# Substitutions in a nanobody modelled against UPF0225 protein CYQ88_06600

Target, UPF0225 protein CYQ88_06600 from Piscirickettsiaceae (possibly one domain): MSKLCPCGSKKTYSNCCEPFHLGQATAQTAEALMRSRYSAYVLENETYLLKTWAKTTRPGQIPFEKGLVWTKLRVIKTQKGQATDTEGKVWFKAYYQQADQKGVMSEKSFFIRDEQSQWVYVNGEVR

Starting binder, a 118-residue nanobody: ELQLVESGGGLVQAGGSLTVSCAASGRTFGIARKGWSRQAPGKERELVAVIRADGSTSYADTVKGRFTISRDNAKNTLYLQMNSLKPEDTAMYYCAARYVSFSGRWYWGQGTQVTVSG

Structure prediction before any mutation:
Amino acid sequence: MSKLCPCGSKKTYSNCCEPFHLGQATAQTAEALMRSRYSAYVLENETYLLKTWAKTTRPGQIPFEKGLVWTKLRVIKTQKGQATDTEGKVWFKAYYQQADQKGVMSEKSFFIRDEQSQWVYVNGEVR
Amino acid sequence: ELQLVESGGGLVQAGGSLTVSCAASGRTFGIARKGWSRQAPGKERELVAVIRADGSTSYADTVKGRFTISRDNAKNTLYLQMNSLKPEDTAMYYCAARYVSFSGRWYWGQGTQVTVSG
């Protein structure tokens, strides 16, 4: 029995984000990276989140919020972030539940290539 | 863009009362965790009161029983009612909010001065 990937791709975790989390594959677009990082937030995979965070903005640790459950991801649009680009932006909504209340977090995330030409997260504007 | 603007500070005599408020603009507070901090001259910023998404509250020991945090979600406003004020409560009071986000970032206002004399 395979569980569906948290990112909402409708694929199993093992056929979607798990290879990225295990270091067996790297995201080829900014959107793919963003989806893999969302799955990492759902699974509280701090190592992957820090590894894929630009060094210039990387936090020392990820303060995962207790009692917060991410329930759905919706990618709204992208700007650049394709295989031939060096920068990318991804707008998304992440739905959550906390203390029996539901909410939505909207973010415009910014991505760049690092020195190994891998997509990394820089920062985001939260709405 | 979220902006937090405090108001209601001023000069008050010891034993008096004062309410400070914080209006959010650009975006609503929503169900964000929000609170008040203060900074007296020469001291580190101190967390004074927090109201959480579920409505539960917490207070610093130094103000417990005297200060009450409240919110009006319809008016997008956070309040701090301060009673039995002491000269030691003199400080710049800052509104703060932490939205649900991957970064966990706090947003701060510019502050409002409360001065307690006598």
């Amino acid at each position: 029995m395979s569980k569906l990937c948290p990112c909402g791709s409708k694929k199993t975790y093992s056929n979607c984000c798990e290879p990225f989390h295990l270091g067996q594959a790297t995201a080829q677009t900014a959107e793919a990276l963003m989806r893999s990082r969302y799955s990492a937030y759902v699974l509280e995979n701090e190592t992957y989140l820090l590894k894929t965070w630009a060094k210039t903005t990387r936090p020392g640790q990820i303060p995962f919020e207790k009692g917060l459950v991410w329930t759905k991801l919706r990618v709204i649009k992208t700007q650049k972030g394709q295989a031939t680009d060096t920068e990318g932006k991804v707008w998304f909504k992440a739905y959550y539940q906390q203390a029996d209340q539901k909410g939505v977090m909207s973010e415009k995330s910014f991505f760049i290539r690092d020195e190994q030409s891998q997509w990394v997260y820089v920062n985001g504007e939260v709405r | 863009e979220l902006q937090l603007v405090e108001s209601g500070g001023g000069l008050v005599q010891a034993g008096g009362s004062l309410t400070v408020s914080c209006a959010a603009s650009g975006r609503t507070f929503g169900i964000a965790r929000k609170g008040w901090s203060r900074q007296a001259p020469g001291k580190e910023r101190e967390l004074v009161a927090v109201i959480r998404a579920d409505g539960s509250t917490s207070y610093a020991d130094t103000v417990k029983g005297r200060f009450t945090i409240s919110r009006d979600n319809a008016k997008n406003t956070l309040y701090l009612q301060m009673n039995s004020l002491k000269p030691e409560d003199t400080a710049m009071y800052y509104c703060a909010a932490r939205y649900v986000s991957f970064s966990g970032r706090w947003y701060w206002g510019q502050g409002t001065q409360v001065t307690v004399s006598g």

The target site combined aromatic residues from helices (Tyr38, Tyr41) and strands (Trp70, Phe92, Tyr96) with nonpolar Leu68, Met105 and Val126 and acidic Glu65 and Glu107. Numbering is sequential along each chain, without an antibody scheme. All structures and binding outcomes were computed, not measured. Each step modified the best design so far, called the template.

## Step 1: arginine 33 to asparagine, serine 101 to glycine

Binder Arg33 (CDR1) formed a salt bridge with target Glu65, and binder Ser101 (CDR3) rested against target Val126. Predicted binding went down with these substitutions, and the template was kept. The variant could not be placed reliably, perhaps because it had lost a charge pair and glycine had loosened CDR3.

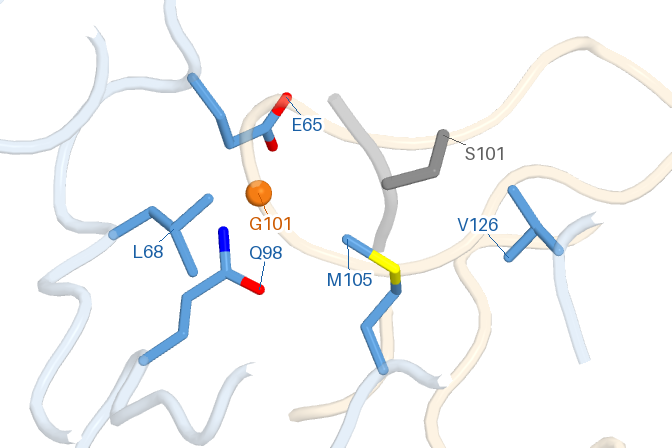
Serine 101 to glycine, overlaid on the template's pose, with the old residue in gray, the new in orange and target residues, including Met105 and Val126, in blue. Here and below, any dashes link polar atoms that lie close in one sampled model; the text follows the consensus of the predictions, so the two can differ.

## Step 2: arginine 33 to asparagine, alanine 53 to tyrosine, arginine 98 to tyrosine, valine 100 to leucine

Both binder arginines paired with target Glu65, and binder Ala53 (CDR2) grazed target Gln101. Binder Val100, in CDR3 like Arg98, lay against target Leu68, Trp70 and Tyr96. This combination tended to worsen modelled binding and was dropped. Its orientation was uncertain, but removing both partners of the acidic residue was a plausible cost.

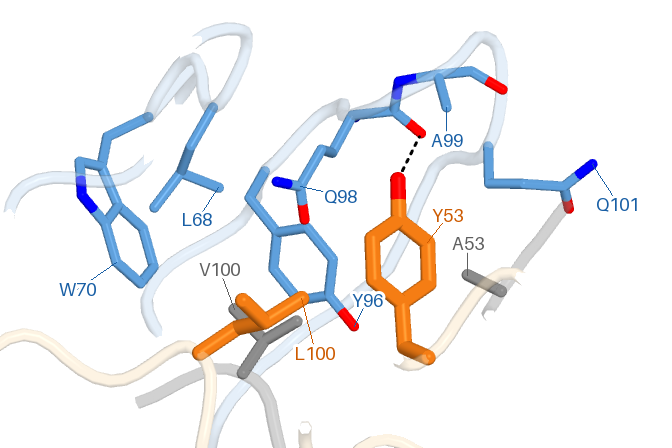
Valine 100 to leucine and alanine 53 to tyrosine, with target Leu68, Trp70, Tyr96 and Gln101.

## Step 3: arginine 33 to tyrosine, arginine 98 to serine, serine 101 to arginine, phenylalanine 102 to isoleucine

Binder Phe102 (CDR3) sat among target Tyr38, Tyr41, Trp70, Phe92 and Met105, while the arginines met target Glu65 and the serine met target Val126. The variant lost predicted affinity and was discarded. No dependable complex emerged, and either the missing salt bridges or the missing ring could have contributed.

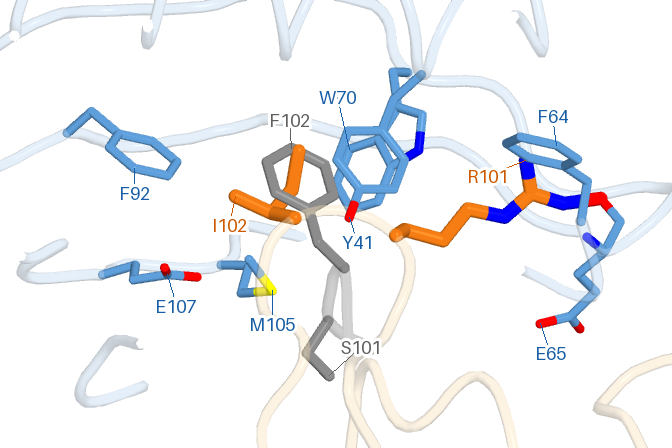
Phenylalanine 102 to isoleucine and serine 101 to arginine, with target Tyr41, Glu65, Trp70 and Phe92.

## Step 4: valine 100 to leucine, phenylalanine 102 to isoleucine

Binder Val100 and Phe102 occupied adjoining hydrophobic patches that shared target Trp70. Relative to the template, which was retained, the substitutions seemed to disfavor complex formation in the model. The new contacts were unresolved. Since both replacements were nonpolar, shape may have mattered as well as hydrophobicity.

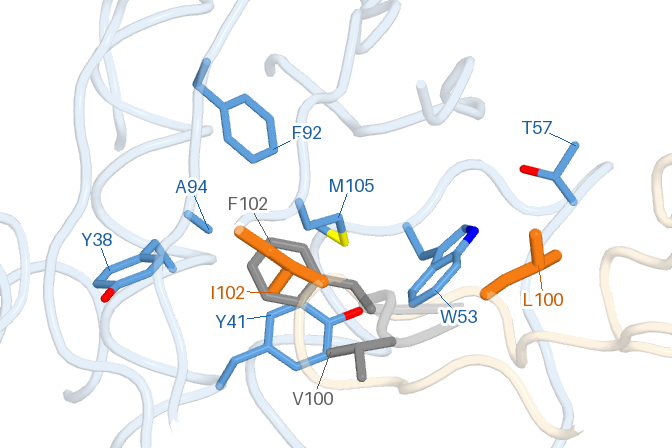
Phenylalanine 102 to isoleucine and valine 100 to leucine, with target Tyr38, Tyr41, Phe92 and Met105.

## Step 5: isoleucine 31 to asparagine, arginine 98 to asparagine

Binder Ile31 (CDR1) had no persistent target contact, whereas binder Arg98 paired with target Glu65. When both became asparagine, computed affinity fell, and the template stood. Placement was unreliable, possibly because a short, neutral amide could not replace the salt bridge.

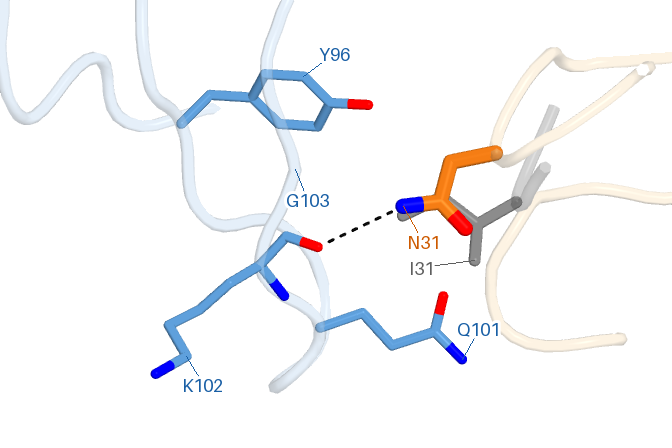
Isoleucine 31 to asparagine, with target Tyr96, Gln101 and Lys102.

## Step 6: serine 101 to phenylalanine, phenylalanine 102 to tyrosine

Binder Ser101 touched target Val126, and binder Phe102 occupied the target's aromatic pocket. The upshot was weaker predicted binding, so neither substitution was kept. The geometry remained unclear, although a buried hydroxyl or a bulky neighboring ring might have fitted poorly.

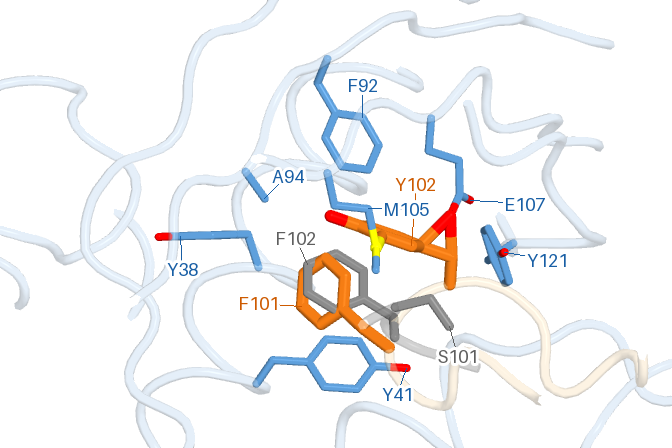
Phenylalanine 102 to tyrosine and serine 101 to phenylalanine, with target Tyr38, Tyr41, Phe92 and Glu107.

## Step 7: valine 100 to leucine, phenylalanine 102 to leucine

Binder Val100 and Phe102 both contacted target Trp70 and its hydrophobic neighbors. With leucine at each position, expected binding went down, leaving the template unchanged. The model found no trustworthy arrangement. As in step 4, an aliphatic side chain may have been a poor replacement for a flat ring among aromatics.

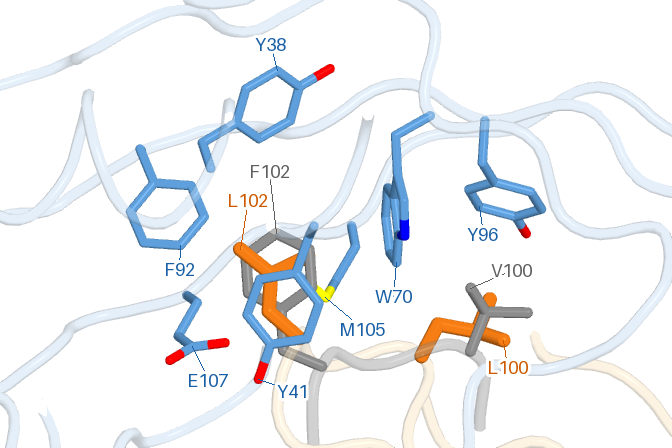
Phenylalanine 102 to leucine and valine 100 to leucine, with target Tyr38, Tyr41, Trp70 and Tyr96.

## Step 8: arginine 98 to tyrosine, valine 100 to asparagine

Binder Arg98 bridged to target Glu65, and binder Val100 covered target Leu68, Trp70 and Tyr96. This pair of substitutions tended to worsen predicted binding and was set aside. Contacts could not be assigned, but losing a charge and offering an amide to a nonpolar patch were both plausible penalties.

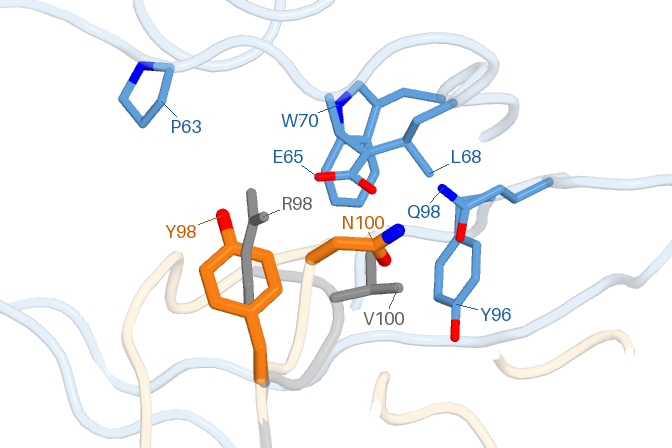
Valine 100 to asparagine and arginine 98 to tyrosine, overlaid on the template's pose, with target Glu65, Leu68, Trp70 and Tyr96.

## Step 9: alanine 53 to leucine, tyrosine 99 to leucine

Binder Ala53 only brushed target Gln101, and binder Tyr99 (CDR3) made no lasting contact. The variant gained a great deal of predicted affinity and became the template.

Binder Leu53 reached target Gln98, and binder Leu99 met target Val126. Hydrogen bonds also appeared between binder Arg27 (CDR1) and the backbone of target Arg127, and between the backbone of binder Phe102 and Ser103 and target Glu107. The added nonpolar contact may have helped seat the loops, although neither leucine was tested alone.

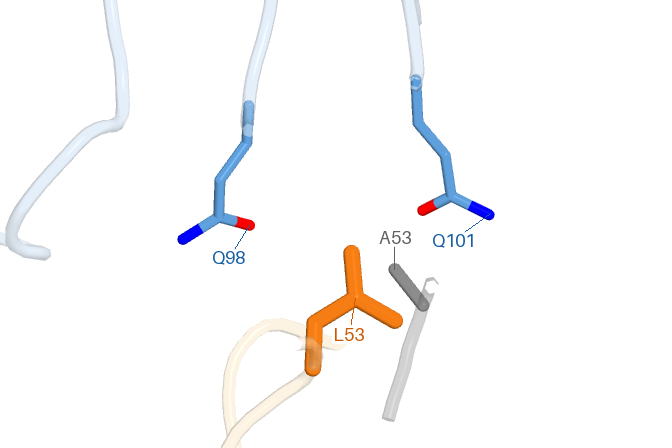
Alanine 53 to leucine, with target Gln98 and Gln101.

## Step 10: arginine 33 to lysine, valine 100 to tryptophan

Binder Arg33 lay against target Glu65 in a salt bridge, and binder Val100 still met target Leu68, Trp70 and Tyr96. Relative to the template, the substitutions were predicted to strongly disfavor complex formation and were rejected. No reliable placement resulted. Because lysine preserved the charge, crowding by tryptophan was a tempting but unproven explanation.

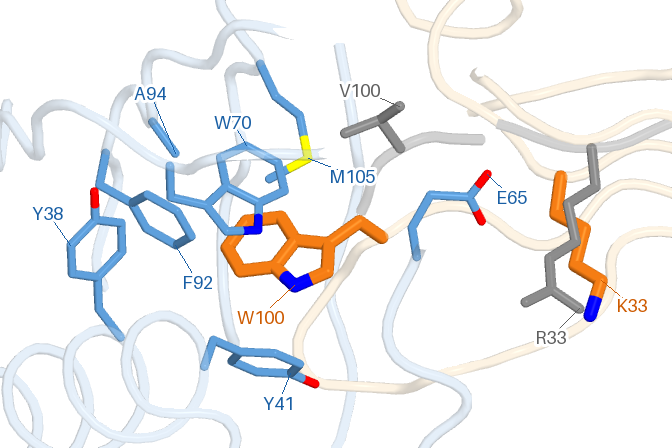
Valine 100 to tryptophan and arginine 33 to lysine, with target Tyr41, Glu65, Trp70 and Phe92.

## Step 11: valine 100 to isoleucine, glycine 104 to leucine

Binder Val100 contacted target Leu68, Trp70 and Tyr96, while binder Gly104 (CDR3) had no consistent partner. When these substitutions were introduced, computed affinity rose, and both were carried forward.

Binder Ile100 kept valine's partners, and binder Leu104 reached target loop residues Trp53, Pro59 and Pro63. Isoleucine added a carbon while preserving valine's branching near the backbone, and leucine offered a nonpolar surface to the tryptophan and proline rings. Either could have helped by burying more hydrophobic area.

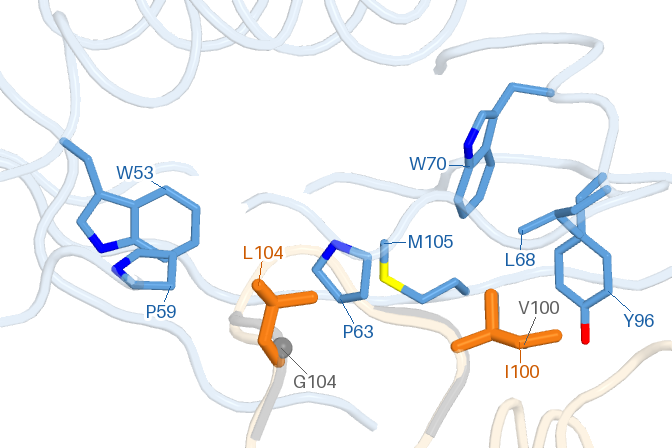
Valine 100 to isoleucine and glycine 104 to leucine, with target Trp53, Pro59, Pro63, Leu68 and Trp70.

## Step 12: lysine 34 to glutamine, arginine 52 to lysine, serine 103 to asparagine, arginine 105 to lysine

Binder Ser103 (CDR3) touched target Gly124 and hydrogen-bonded through its backbone to target Glu107 and Tyr121. Binder Lys34 (CDR1), Arg52 (CDR2) and Arg105 (CDR3) lacked stable target contacts. The result was better predicted binding, and this variant became the template.

Binder Asn103 kept the contacts with target Glu107 and Gly124, and exchanged the bond to target Tyr121 for one to the Gly124 backbone. The other new residues remained unengaged, and binder Leu99 left target Val126. Asparagine's longer polar side chain may have suited the target backbone, but its contribution was not isolated.

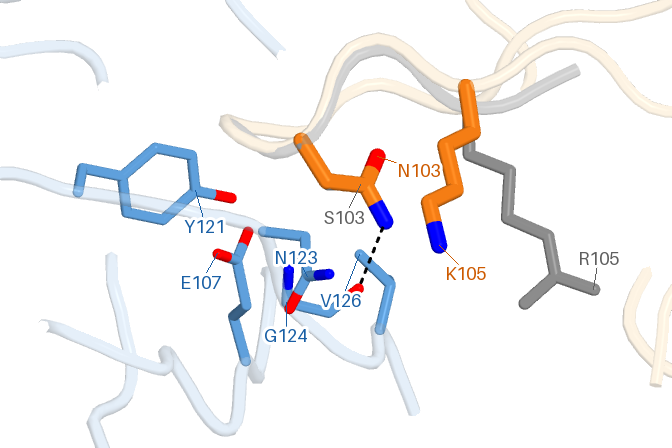
Serine 103 to asparagine and arginine 105 to lysine, with target Glu107, Tyr121 and Gly124.

## Step 13: phenylalanine 29 to histidine, alanine 32 to glutamate, arginine 98 to leucine, phenylalanine 102 to methionine

In CDR1, binder Phe29 grazed target Val104 and binder Ala32 touched target Glu65. Binder Arg98 met target Pro63 and Glu65, and binder Phe102 filled the pocket, which now included target Ala94. Predicted binding went down sharply, and the template was kept.

Binder His29 stayed peripheral, Leu98 disengaged, and Glu32 brought a negative charge beside target Glu65. Binder Met102 lost target Ala94 and the backbone bond to target Glu107. Binder Leu53 lost contacts it had acquired with target Glu65 and Leu68, although binder Leu104 gained target Ile62. Charge repulsion probably compounded the lost salt bridge.

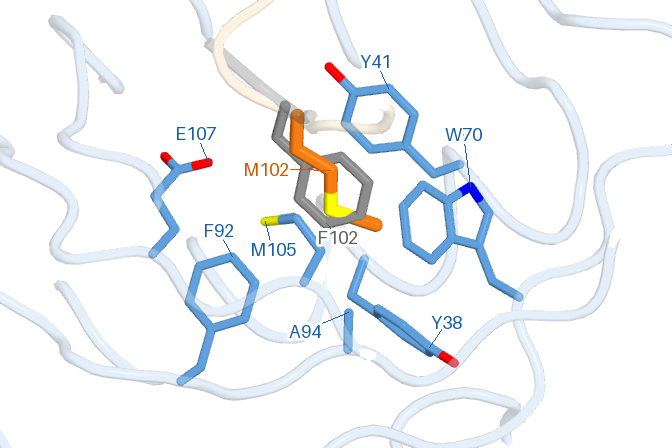
Phenylalanine 102 to methionine, with target Tyr38, Tyr41, Trp70, Ala94 and Glu107.

## Step 14: phenylalanine 29 to valine, arginine 98 to phenylalanine, isoleucine 100 to leucine, phenylalanine 102 to tryptophan

The original residues respectively brushed target Val104, paired with target Glu65, covered the patch around target Leu68 and filled the pocket. This set tended to worsen modelled binding greatly and was dropped.

Binder Val29 lost contact, Phe98 only skimmed target Pro63 and Glu65, and binder Leu100 kept isoleucine's partners. Binder Trp102 stayed in the pocket but lacked phenylalanine's backbone bond to target Tyr41, while binder Leu53 left target Glu65 and Leu68. The lost polar interactions may have outweighed any benefit from a larger ring.

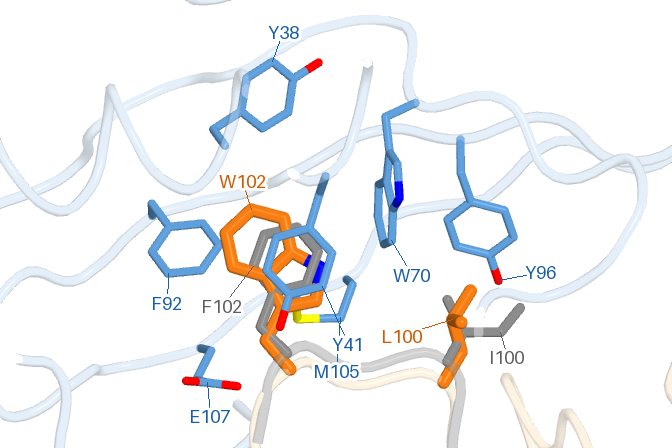
Phenylalanine 102 to tryptophan and isoleucine 100 to leucine, with target Tyr41, Trp70, Phe92 and Tyr96.

## Step 15: arginine 27 to lysine, glycine 30 to proline, arginine 33 to tyrosine, asparagine 103 to histidine

Binder Arg27 and Asn103 bonded to the target backbone at Arg127 and Gly124, respectively. Binder Gly30 (CDR1) grazed target Tyr96, and binder Arg33 paired with target Glu65. The variant lost much predicted affinity and was discarded.

Binder Lys27 and Tyr33 disengaged, and Pro30 remained marginal. Binder His103 gained target Tyr121 and Val126 but lost the bond to target Gly124. Binder Leu53 again left target Glu65 and Leu68, while binder Leu104 gained target Ile62. Weaker anchoring of CDR1 probably contributed.

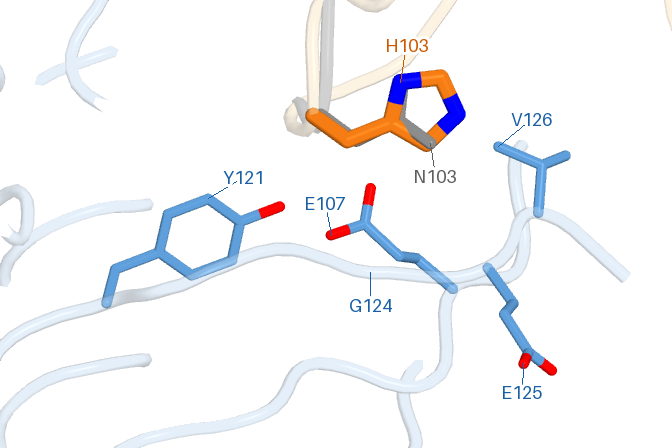
Asparagine 103 to histidine, with target Glu107, Tyr121, Gly124 and Val126.

## Step 16: leucine 53 to lysine, phenylalanine 102 to tryptophan

Binder Leu53 rested against target Glu65, Leu68 and Gln98, and binder Phe102 held the pocket. Relative to the template, which stood, these substitutions seemed to strongly disfavor the modelled complex.

Binder Lys53 merely brushed target Gln98 and Gln101. Binder Trp102 reached target Met34 but lost target Ala94 and the bond to target Tyr41. Lost nonpolar contact in CDR2, an oversized ring, or both may have been responsible.

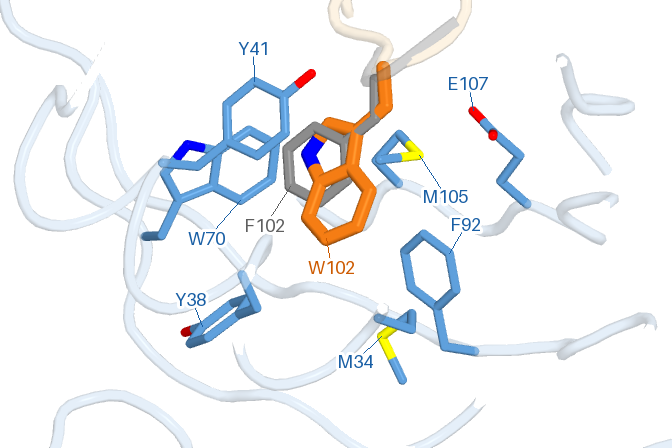
Phenylalanine 102 to tryptophan, with target Met34, Tyr38, Tyr41 and Trp70.

## Step 17: alanine 32 to lysine, arginine 98 to isoleucine, phenylalanine 102 to tryptophan, asparagine 103 to histidine

Binder Ala32 and Arg98 met target Glu65, binder Phe102 occupied the pocket, and binder Asn103 bonded to target Glu107 and Gly124. When these substitutions were made, computed affinity fell steeply, and none was kept.

Binder Lys32 bonded to the backbone of target Pro63 and touched target Glu65, but did not replace the salt bridge lost with the disengaged binder Ile98. Binder Trp102 again lacked the bond to target Tyr41, binder His103 bonded to target Glu107 and Tyr121 but not Gly124, and binder Leu53 left target Leu68. The new hydrogen bonds apparently could not offset these losses.

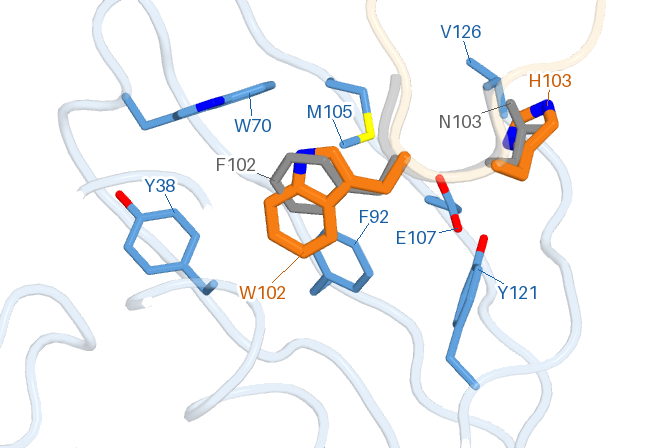
Phenylalanine 102 to tryptophan and asparagine 103 to histidine, with target Trp70, Phe92, Glu107 and Tyr121.

## The final design and what the target favored

The best design was the step 12 variant, which also carried the substitutions from steps 9 and 11. Its interface was modelled with confidence, and its predicted binding was far better than that of the starting nanobody.

Final sequence: ELQLVESGGGLVQAGGSLTVSCAASGRTFGIARQGWSRQAPGKERELVAVIKLDGSTSYADTVKGRFTISRDNAKNTLYLQMNSLKPEDTAMYYCAARLISFNLKWYWGQGTQVTVSG

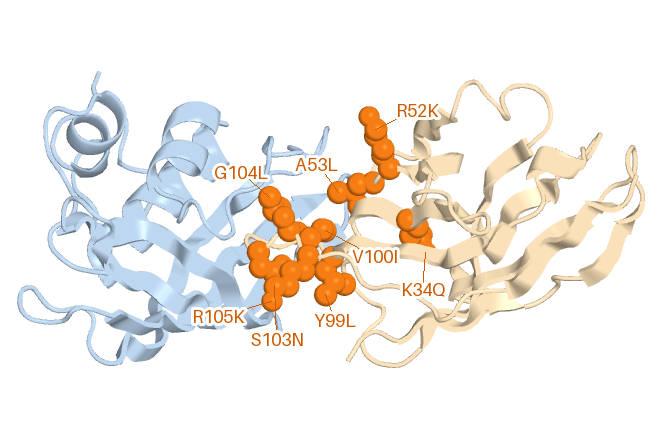
The final complex, with the target in pale blue, the binder in pale orange and side chains that differ from the start as orange spheres.

The predictions favored a hydrophobic CDR3 core: phenylalanine at binder position 102 in the aromatic pocket, isoleucine at 100 against target Leu68, Trp70 and Tyr96, and leucine at 104 against target Trp53 and Pro63. Binder Leu53 extended this surface from CDR2. Around it, they favored binder Arg33 and Arg98 paired with target Glu65, a small neutral residue at binder position 32, and binder Arg27 and Asn103 bonded to the target backbone.

The predictions disfavored variants that removed those arginines, placed an acid beside target Glu65, put a charge at binder position 53, used leucine, asparagine or tryptophan at 100, or replaced binder Phe102, even with another aromatic residue. Because every step combined substitutions, each of these preferences remained an inference.